Shaping a minibinder against a cyclophilin-like domain

Our target is a cyclophilin-like domain-containing protein from Bacillota: MFQILINGKAYDMEFAENKTSADIIQMLPLKLSMQAYLDIEYYAELPERPFFDEKATVMQAKEKALMYCREYNALVVVCRNHHDIFREVPVGRIIGNPSWENKLNSRIAAEIKVVSK

We start from this 69-residue helical minibinder: SLLDEVAAELEEIMAKHKGLPYEEAEAKVRAGAFILLNNLPDPTEEEQDEVAELMRSMFMEFLEEKKKQ

Modelled complex:
Amino acid sequence: MFQILINGKAYDMEFAENKTSADIIQMLPLKLSMQAYLDIEYYAELPERPFFDEKATVMQAKEKALMYCREYNALVVVCRNHHDIFREVPVGRIIGNPSWENKLNSRIAAEIKVVSK
Amino acid sequence: SLLDEVAAELEEIMAKHKGLPYEEAEAKVRAGAFILLNNLPDPTEEEQDEVAELMRSMFMEFLEEKKKQ
Repeated sequence: MFQILINGKAYDMEFAENKTSADIIQMLPLKLSMQAYLDIEYYAELPERPFFDEKATVMQAKEKALMYCREYNALVVVCRNHHDIFREVPVGRIIGNPSWENKLNSRIAAEIKVVSK
Repeated sequence: SLLDEVAAELEEIMAKHKGLPYEEAEAKVRAGAFILLNNLPDPTEEEQDEVAELMRSMFMEFLEEKKKQ
């Protein structure tokens, strides 16, 4: 079972079934200081470059998704549905309703980890 | 054509911010491209995908040129 902590508040999350998400799972626990981009997402560079599962890529990002952007080697947390110029791999989703603090230049502290039952 | 019009608009955005430092130029041009893509008039899904691919190509080329400066 997996959780993402957003500024210390825990949410359950799921990883998608693809080769990119499998590689990201191997990087857990991840502690990231994520930067806001417009009011649509937070992003942070990953410590390693996962396999890019090109066949899993999409151009539409959905709220609560975690995405991987190859061009920035970044994990992305999506705050609002949007169409992107990048093809990104959906690697997971947050369960619940996080409170987004997606103001310009804001940051969140994110931690992604495996949790015991 | 839609692609020609979008390319012209993105070129104007890139020209406007070309003189800024790398990080600021990147942020402003990326935001401009995003706004353009998400405000296309009634595009088909195929049209929006084609525009996104063009914009990505132009943006990455712009960044490579900025790195050479």

The binder lays its second and third helices against a site made mostly of loops. There the target offers Tyr37 on a strand, Leu38 beside it, Met59, Glu71, Tyr72 and the stretch from His82 to Phe86. Nothing about binding was measured, and every structure and effect you will meet is a computed prediction. We compare each design with the best one so far, which we call the reference.

1. Here's the takeaway for Arg56Leu, Phe59Lys and Met60Lys: predicted binding deteriorates sharply. In the reference, the binder's Arg56 and Phe59 cover the target's Ile85 and Phe86, while Arg56 forms a salt bridge to target Glu71 and Met60 rests against it. The new design has no reliable placement. Removing an aromatic ring and a salt bridge together plausibly costs too much.

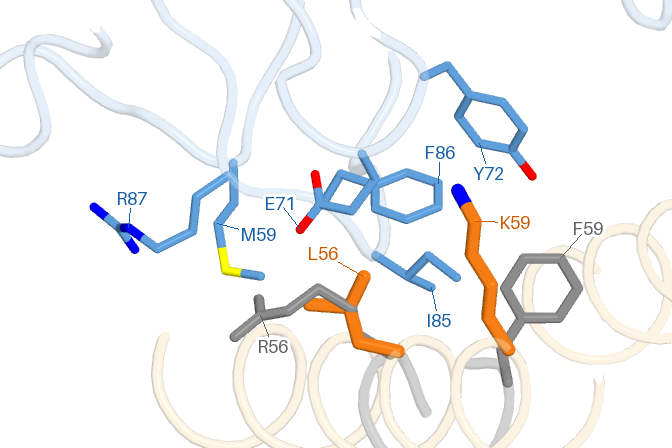
Arg56Leu and Phe59Lys, laid onto the earlier pose near target Glu71, Ile85 and Phe86, with old side chains gray, new ones orange and target residues blue. Dashes in these pictures mark polar contacts in a single prediction; a bond that most other predictions lack is treated as absent in the text.

2. With His17Tyr and Lys66Ile, the binder is expected to bind much as before. Neither position, on the first and third helices respectively, keeps in touch with the target before or after. The reference stays.

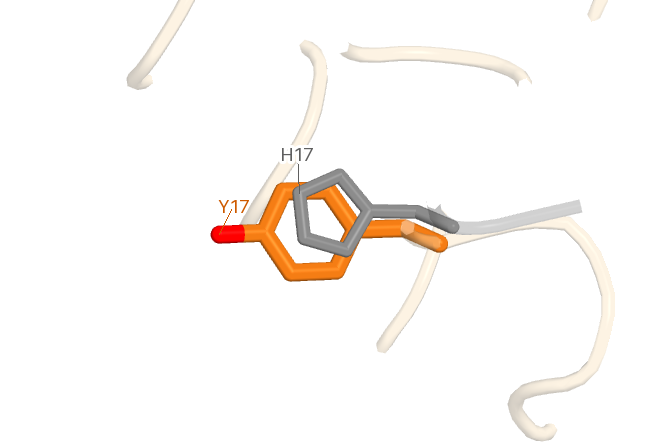
His17Tyr, with no target residue close enough to draw.

3. Introduce Glu26Asp and Gln48Arg and what you get is no real shift in predicted binding. On the second helix, Asp26 preserves the hydrogen bond and packing with target Tyr72, so a shorter acid seems sufficient. Arg48 adds a hydrogen bond to target His83, but the binder's Asp49 loses its own, and its Arg30 swaps a salt bridge with target Glu41 for a hydrogen bond to Tyr72. These exchanges may cancel, and we keep the reference.

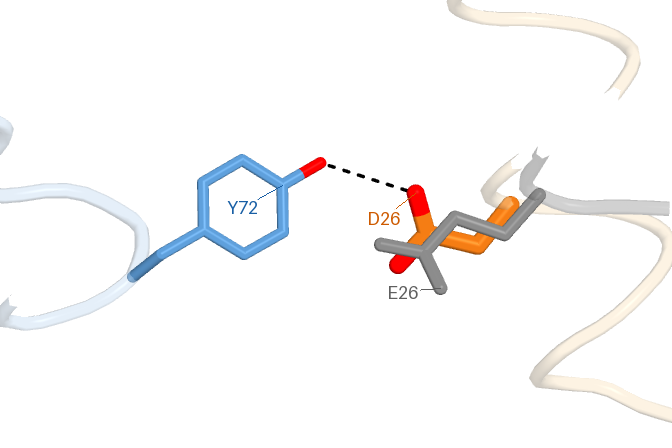
Glu26Asp beside target Tyr72.

4. The Ala31Glu, Ala52Thr and Glu53Lys substitutions are roughly neutral for predicted affinity. Glu31 leans on target Leu38, giving up alanine's backbone hydrogen bond to target Tyr37. Position 52 shifts from target Met59 to Ile85, and Lys53 lets go of Met59. The binder's Arg30 gains a salt bridge to target Asp84, which may help compensate. Nothing is carried forward.

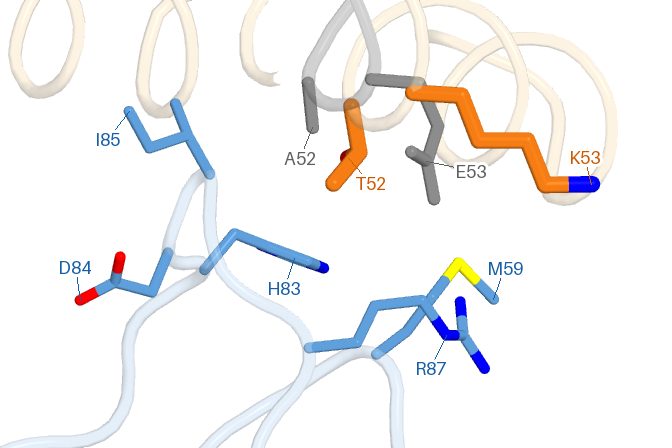
Ala52Thr and Glu53Lys near target Met59, Ile85 and Arg87.

5. Taken together, Arg30Met, Leu37Ala and Gln48His appear to disfavor binding strongly, and the prediction finds no convincing complex. Arg30 had lain against the target's Tyr37 and Tyr72, and Gln48 against its His83. The binder's Leu37 had spanned target His83, Asp84 and Ile85. Alanine is probably too short for that job, although we cannot separate the three effects.

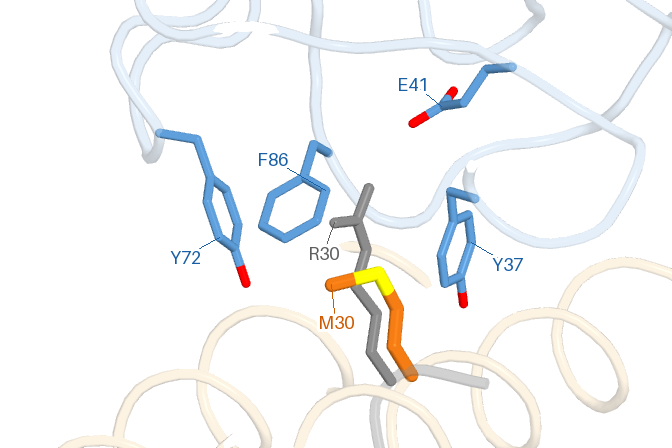
Arg30Met near target Tyr37, Glu41 and Tyr72.

6. The model's verdict on Arg30Leu, Glu45Asp and Lys66Ile is improved binding. Leu30 gives up the salt bridge to target Glu41 and the contact with Tyr72, but keeps its hold on Tyr37, backbone hydrogen bond included, and now reaches Ile85 and Phe86. A branched hydrocarbon suits such oily neighbors. Position 45 merely stops grazing target Gln60, and position 66 stays clear, so Leu30 is the likeliest contributor, though it is not tested alone. This design becomes the reference.

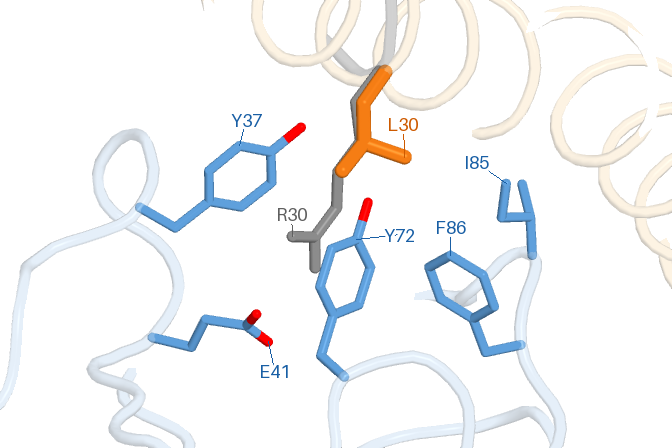
Arg30Leu with target Tyr37, Ile85 and Phe86.

7. For Phe34Ala, Asp49Ser and Phe59Tyr, the takeaway is that modelled binding deteriorates. The binder's Tyr59 still covers target Ile85 and Phe86 and adds a hydrogen bond to Tyr72. But Ala34 only brushes the target where phenylalanine had pressed on Leu38, Ile40 and His82, and Ser49 loses aspartate's hydrogen bonds to target Gln60 and His83. Those losses seem to outweigh the gain.

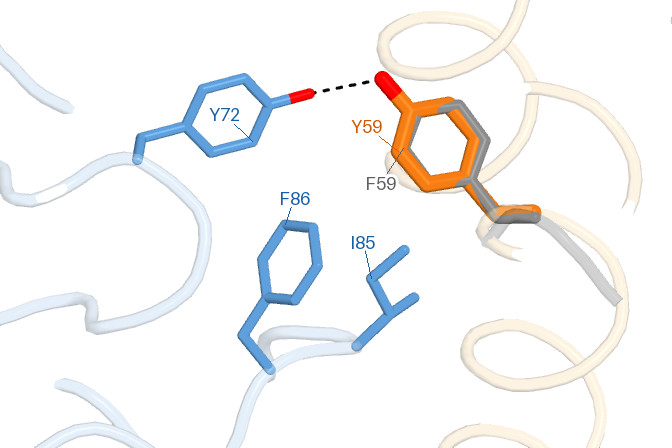
Phe59Tyr with target Tyr72, Ile85 and Phe86.

8. Given Glu26Met, Ala52Leu and Arg56Lys, the binder is predicted to bind far less readily and has no settled position. In the current reference, Arg56 lies across target Ile85 and Phe86 and hydrogen-bonds to the Ile85 backbone. Lysine keeps the charge but lacks arginine's flat tip. Meanwhile, methionine cannot match Glu26's hydrogen bond to target Tyr72, and leucine adds bulk beside target Met59. Any of these could be responsible.

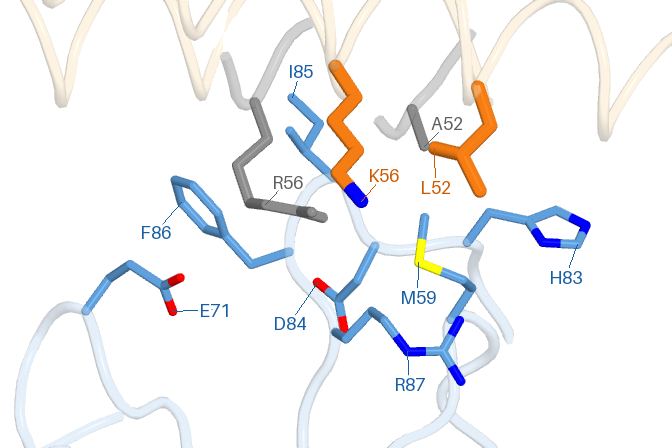
Arg56Lys and Ala52Leu near target Met59, Ile85 and Phe86.

9. Bring in Ala52Lys, Arg56Pro and Leu63Met and you get a steep decline in predicted binding, with no trustworthy arrangement to inspect. Proline is likely to distort the third helix just where it meets target Ile85 and Phe86, and lysine puts a long, charged chain where alanine met target Met59. Leu63 had only skimmed target Tyr72.

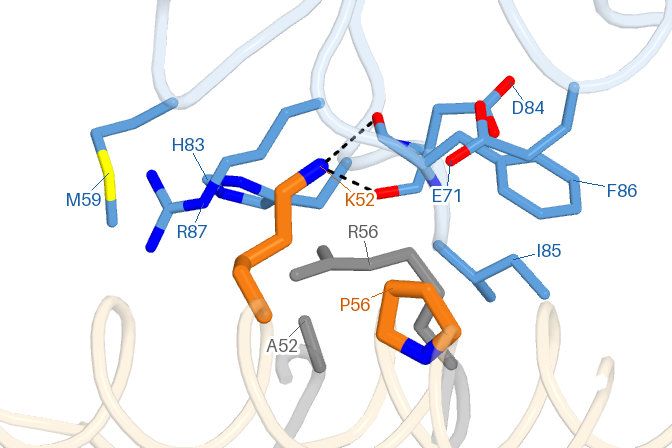
Ala52Lys and Arg56Pro near target Met59, Ile85 and Phe86.

10. The Glu26Val and Arg56Val substitutions greatly reduce computed affinity, leaving the binder's placement uncertain. Valine's side chain cannot hydrogen-bond to target Tyr72 or to the backbone of target Ile85, as the old residues did. It is also short and a poor helix former, so both reach and helix stability may suffer.

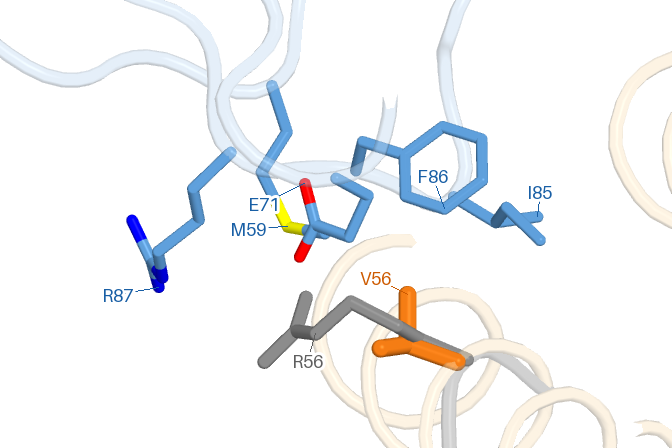
Arg56Val, laid onto the earlier pose near target Ile85, Phe86 and Arg87.

11. As a set, Asp4Glu, Lys18Ala and Gln48Val appear to disfavor binding in the model. The first two sit on the first helix, off the interface. Val48 still touches target His83, but the binder's Asp49 loses its hydrogen bond to that histidine, and its Glu53 loses a salt bridge to target Arg87. The cost may lie in these indirect changes.

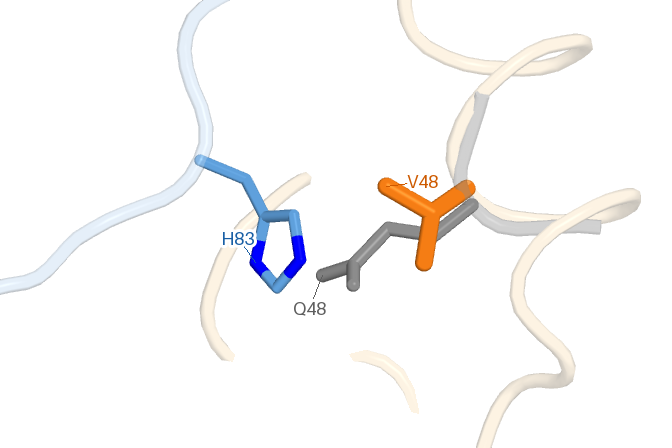
Gln48Val beside target His83.

12. For Glu26Gly and Arg56Gln, the model reports severely impaired binding. Gln56 reproduces arginine's backbone hydrogen bond to target Ile85 and its packing on Ile85 and Phe86. Gly26, however, loses target Tyr72 entirely, and other contacts loosen, including that of the binder's Phe59 with Ile85. This points toward position 26, without clearing the glutamine.

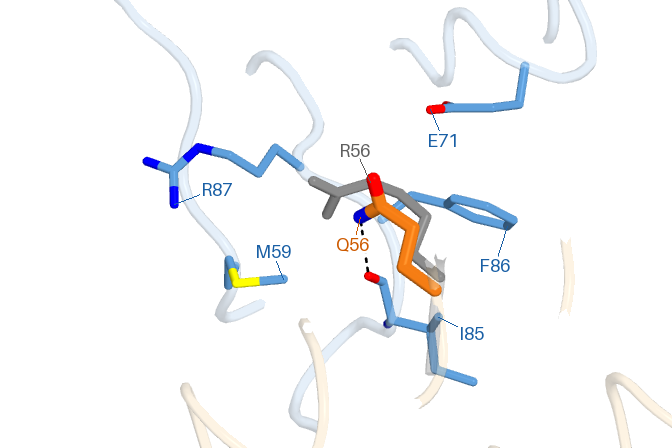
Arg56Gln with target Ile85, Phe86 and Arg87.

13. Here's the takeaway for Glu26Thr, Ala31Asp and Ala52Ser: expected binding falls a long way, and no dependable complex emerges. Threonine may be too short to reach target Tyr72 as glutamate did. The other two place polar groups where alanines met target Tyr37 and Met59. Since glutamate at 31 and threonine at 52 were tolerated earlier, position 26 is our main suspect.

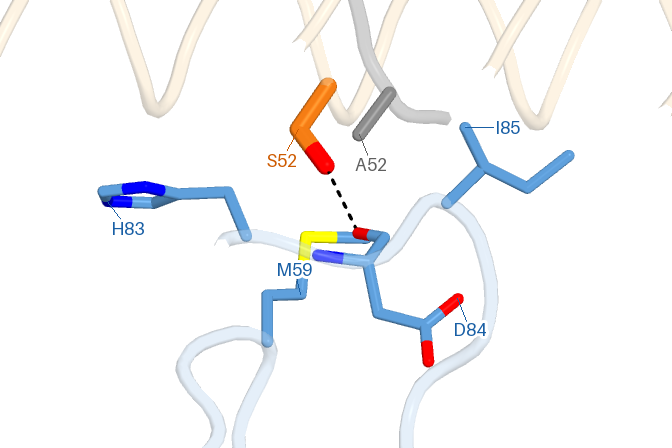
Ala52Ser near target Met59, His83 and Ile85.

14. With Ala52Leu and Leu63Val, the binder is modelled as binding much less readily, and its position is unresolved. Leu63 had only a glancing contact with target Tyr72, whereas Ala52 sits directly against target Met59. Crowding by leucine is the simpler inference, consistent with the other designs carrying a long side chain at 52.

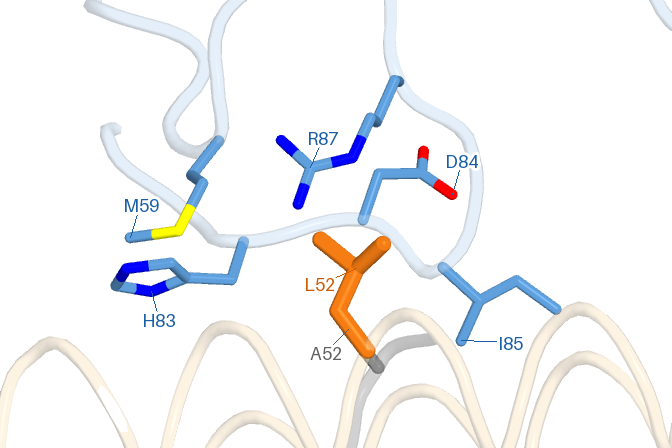
Ala52Leu near target Met59, Asp84 and Ile85.

15. Introduce Glu26Arg and Asp49Gly and the result is a large drop in predicted binding, with no credible docking. Both acids had made hydrogen bonds, Glu26 to target Tyr72 and Asp49 to target Gln60 and His83. Arginine reverses the charge and glycine removes the side chain, so the binder probably loses polar anchors on both helices.

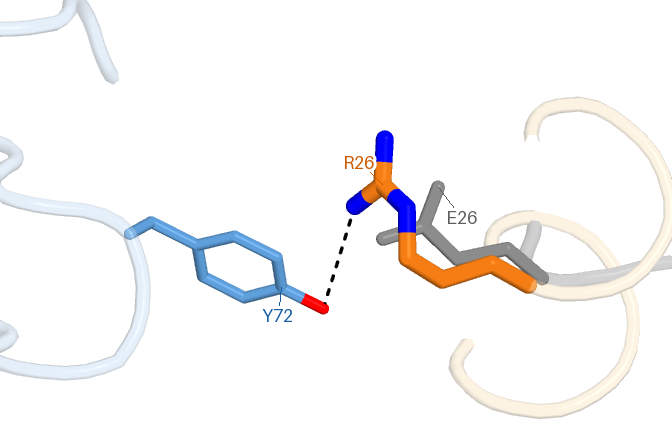
Glu26Arg near target Tyr72.

16. The Ala31Glu, Phe34His and Gln48Ala substitutions enhance predicted affinity. Where Phe34 faced target Leu38, Ile40 and His82, His34 nestles against Tyr37, Asp84 and Ile85, hydrogen-bonding to the first two and to the Ile85 backbone. A ring with polar nitrogens suits this mixed surface. Glu31 trades a backbone hydrogen bond for packing on target Tyr37 and Leu38, the binder's Ile35 joins it at Leu38, and Ala48 retains target His83. Histidine is an appealing explanation, but the credit belongs to the set, which becomes our reference.

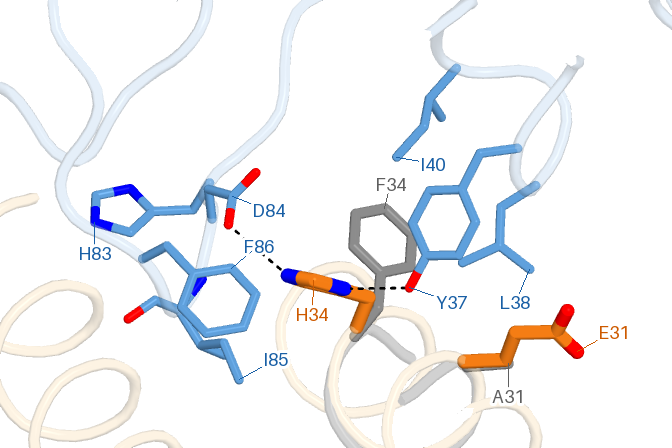
Phe34His and Ala31Glu with target Tyr37, Leu38, Asp84 and Ile85.

17. Together, Ser1Gly, Asn39Ser and Lys68Ser appear neutral for modelled binding. They lie at the binder's N terminus, on its second helix and near its C terminus, and none engages the target steadily in either design. The reference stands.

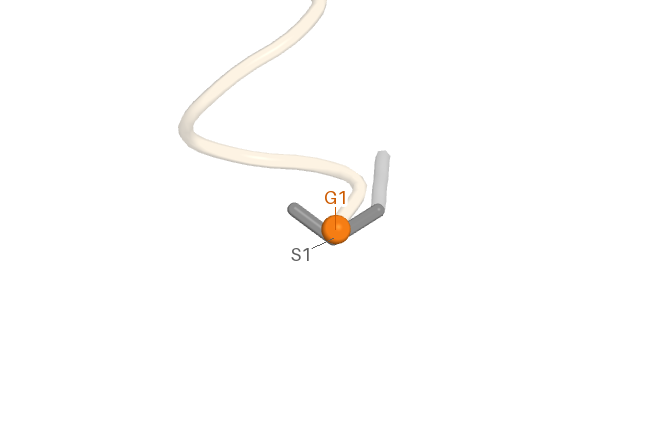
Ser1Gly, with no target residue within drawing range.

18. The prediction for Glu50Gln and Arg56Gly is impaired binding. Position 50 stays off the interface. Gly56 hardly reaches target Ile85, losing arginine's hydrogen bond and its contact with Phe86. The binder's Ala33 and Met60 pick up those two target residues, but its Ala52 and Glu53 slip off target Met59. Arginine's long side chain seems to help seat the third helix.

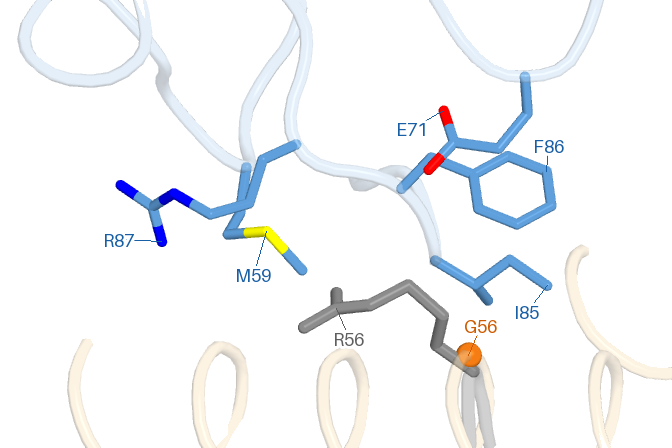
Arg56Gly near target Ile85, Phe86 and Arg87.

19. And the takeaway for Glu12Lys and Ala52Gly: predicted binding improves. Position 12 makes no lasting target contact, and Gly52 only grazes target Met59, Asp84 and Ile85, where alanine had rested on Met59. The binder's Asp49 gains a hydrogen bond to target Gln60, and Arg56 no longer sits close to the like-charged target Arg87. In exchange, Arg56 loses its hydrogen bond to target Ile85, and His34 its bond to target Asp84. Removing a methyl group may let the helix settle more comfortably, though the contacts do not fully explain the gain. We carry both substitutions forward.

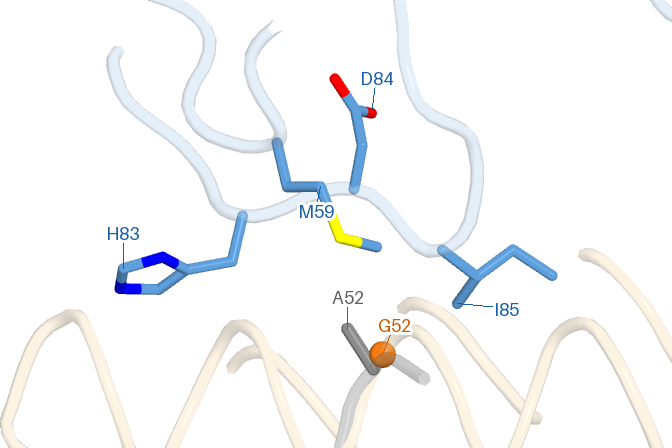
Ala52Gly near target Met59, Asp84 and Ile85.

Design 19 is the best overall, with a confidently modelled interface and far better predicted binding than the start. It carries Glu12Lys, Arg30Leu, Ala31Glu, Phe34His, Glu45Asp, Gln48Ala, Ala52Gly and Lys66Ile.

Here is its sequence: SLLDEVAAELEKIMAKHKGLPYEEAEAKVLEGAHILLNNLPDPTDEEADEVGELMRSMFMEFLEEIKKQ

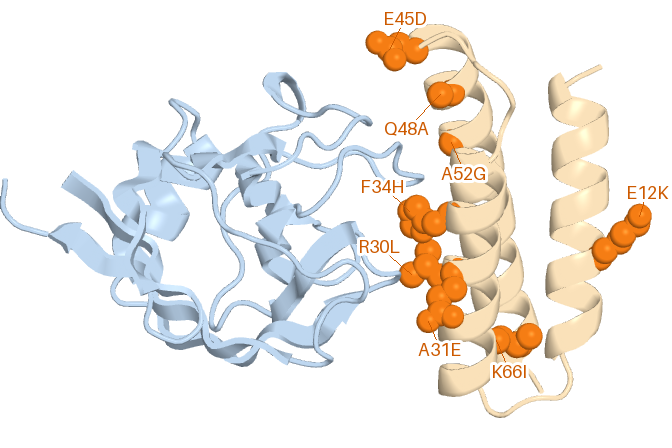
The final complex, with the target pale blue, the binder pale orange and side chains that differ from the start as orange spheres.

So what does this target want? Remembering that substitutions always came in groups, we can say that the predictions favor covering its Ile85 and Phe86 with the binder's Leu30, Phe59 and Arg56, helped by Met55 at Ile85. At binder position 34 they favor a polar ring that hydrogen-bonds to target Tyr37 and the Ile85 backbone. Around this center, the binder's Glu31 and Ile35 meet target Leu38, while its Leu37, Asn38 and Ala48 hold target His83.

They also favor well-placed acids on the binder: glutamate or aspartate at 26 for target Tyr72, Asp49 for target Gln60 and Glu53 for target Arg87. Binder position 52 seems to need little bulk, with glycine in the best design.

The predictions argue against losing the acid at 26, replacing Arg56 or putting a long side chain at 52, since every design that does so fares worse. More tentatively, avoid trimming binder positions 34 or 37 to alanine, or giving up Asp49. Designs that change only positions away from the interface make little predicted difference.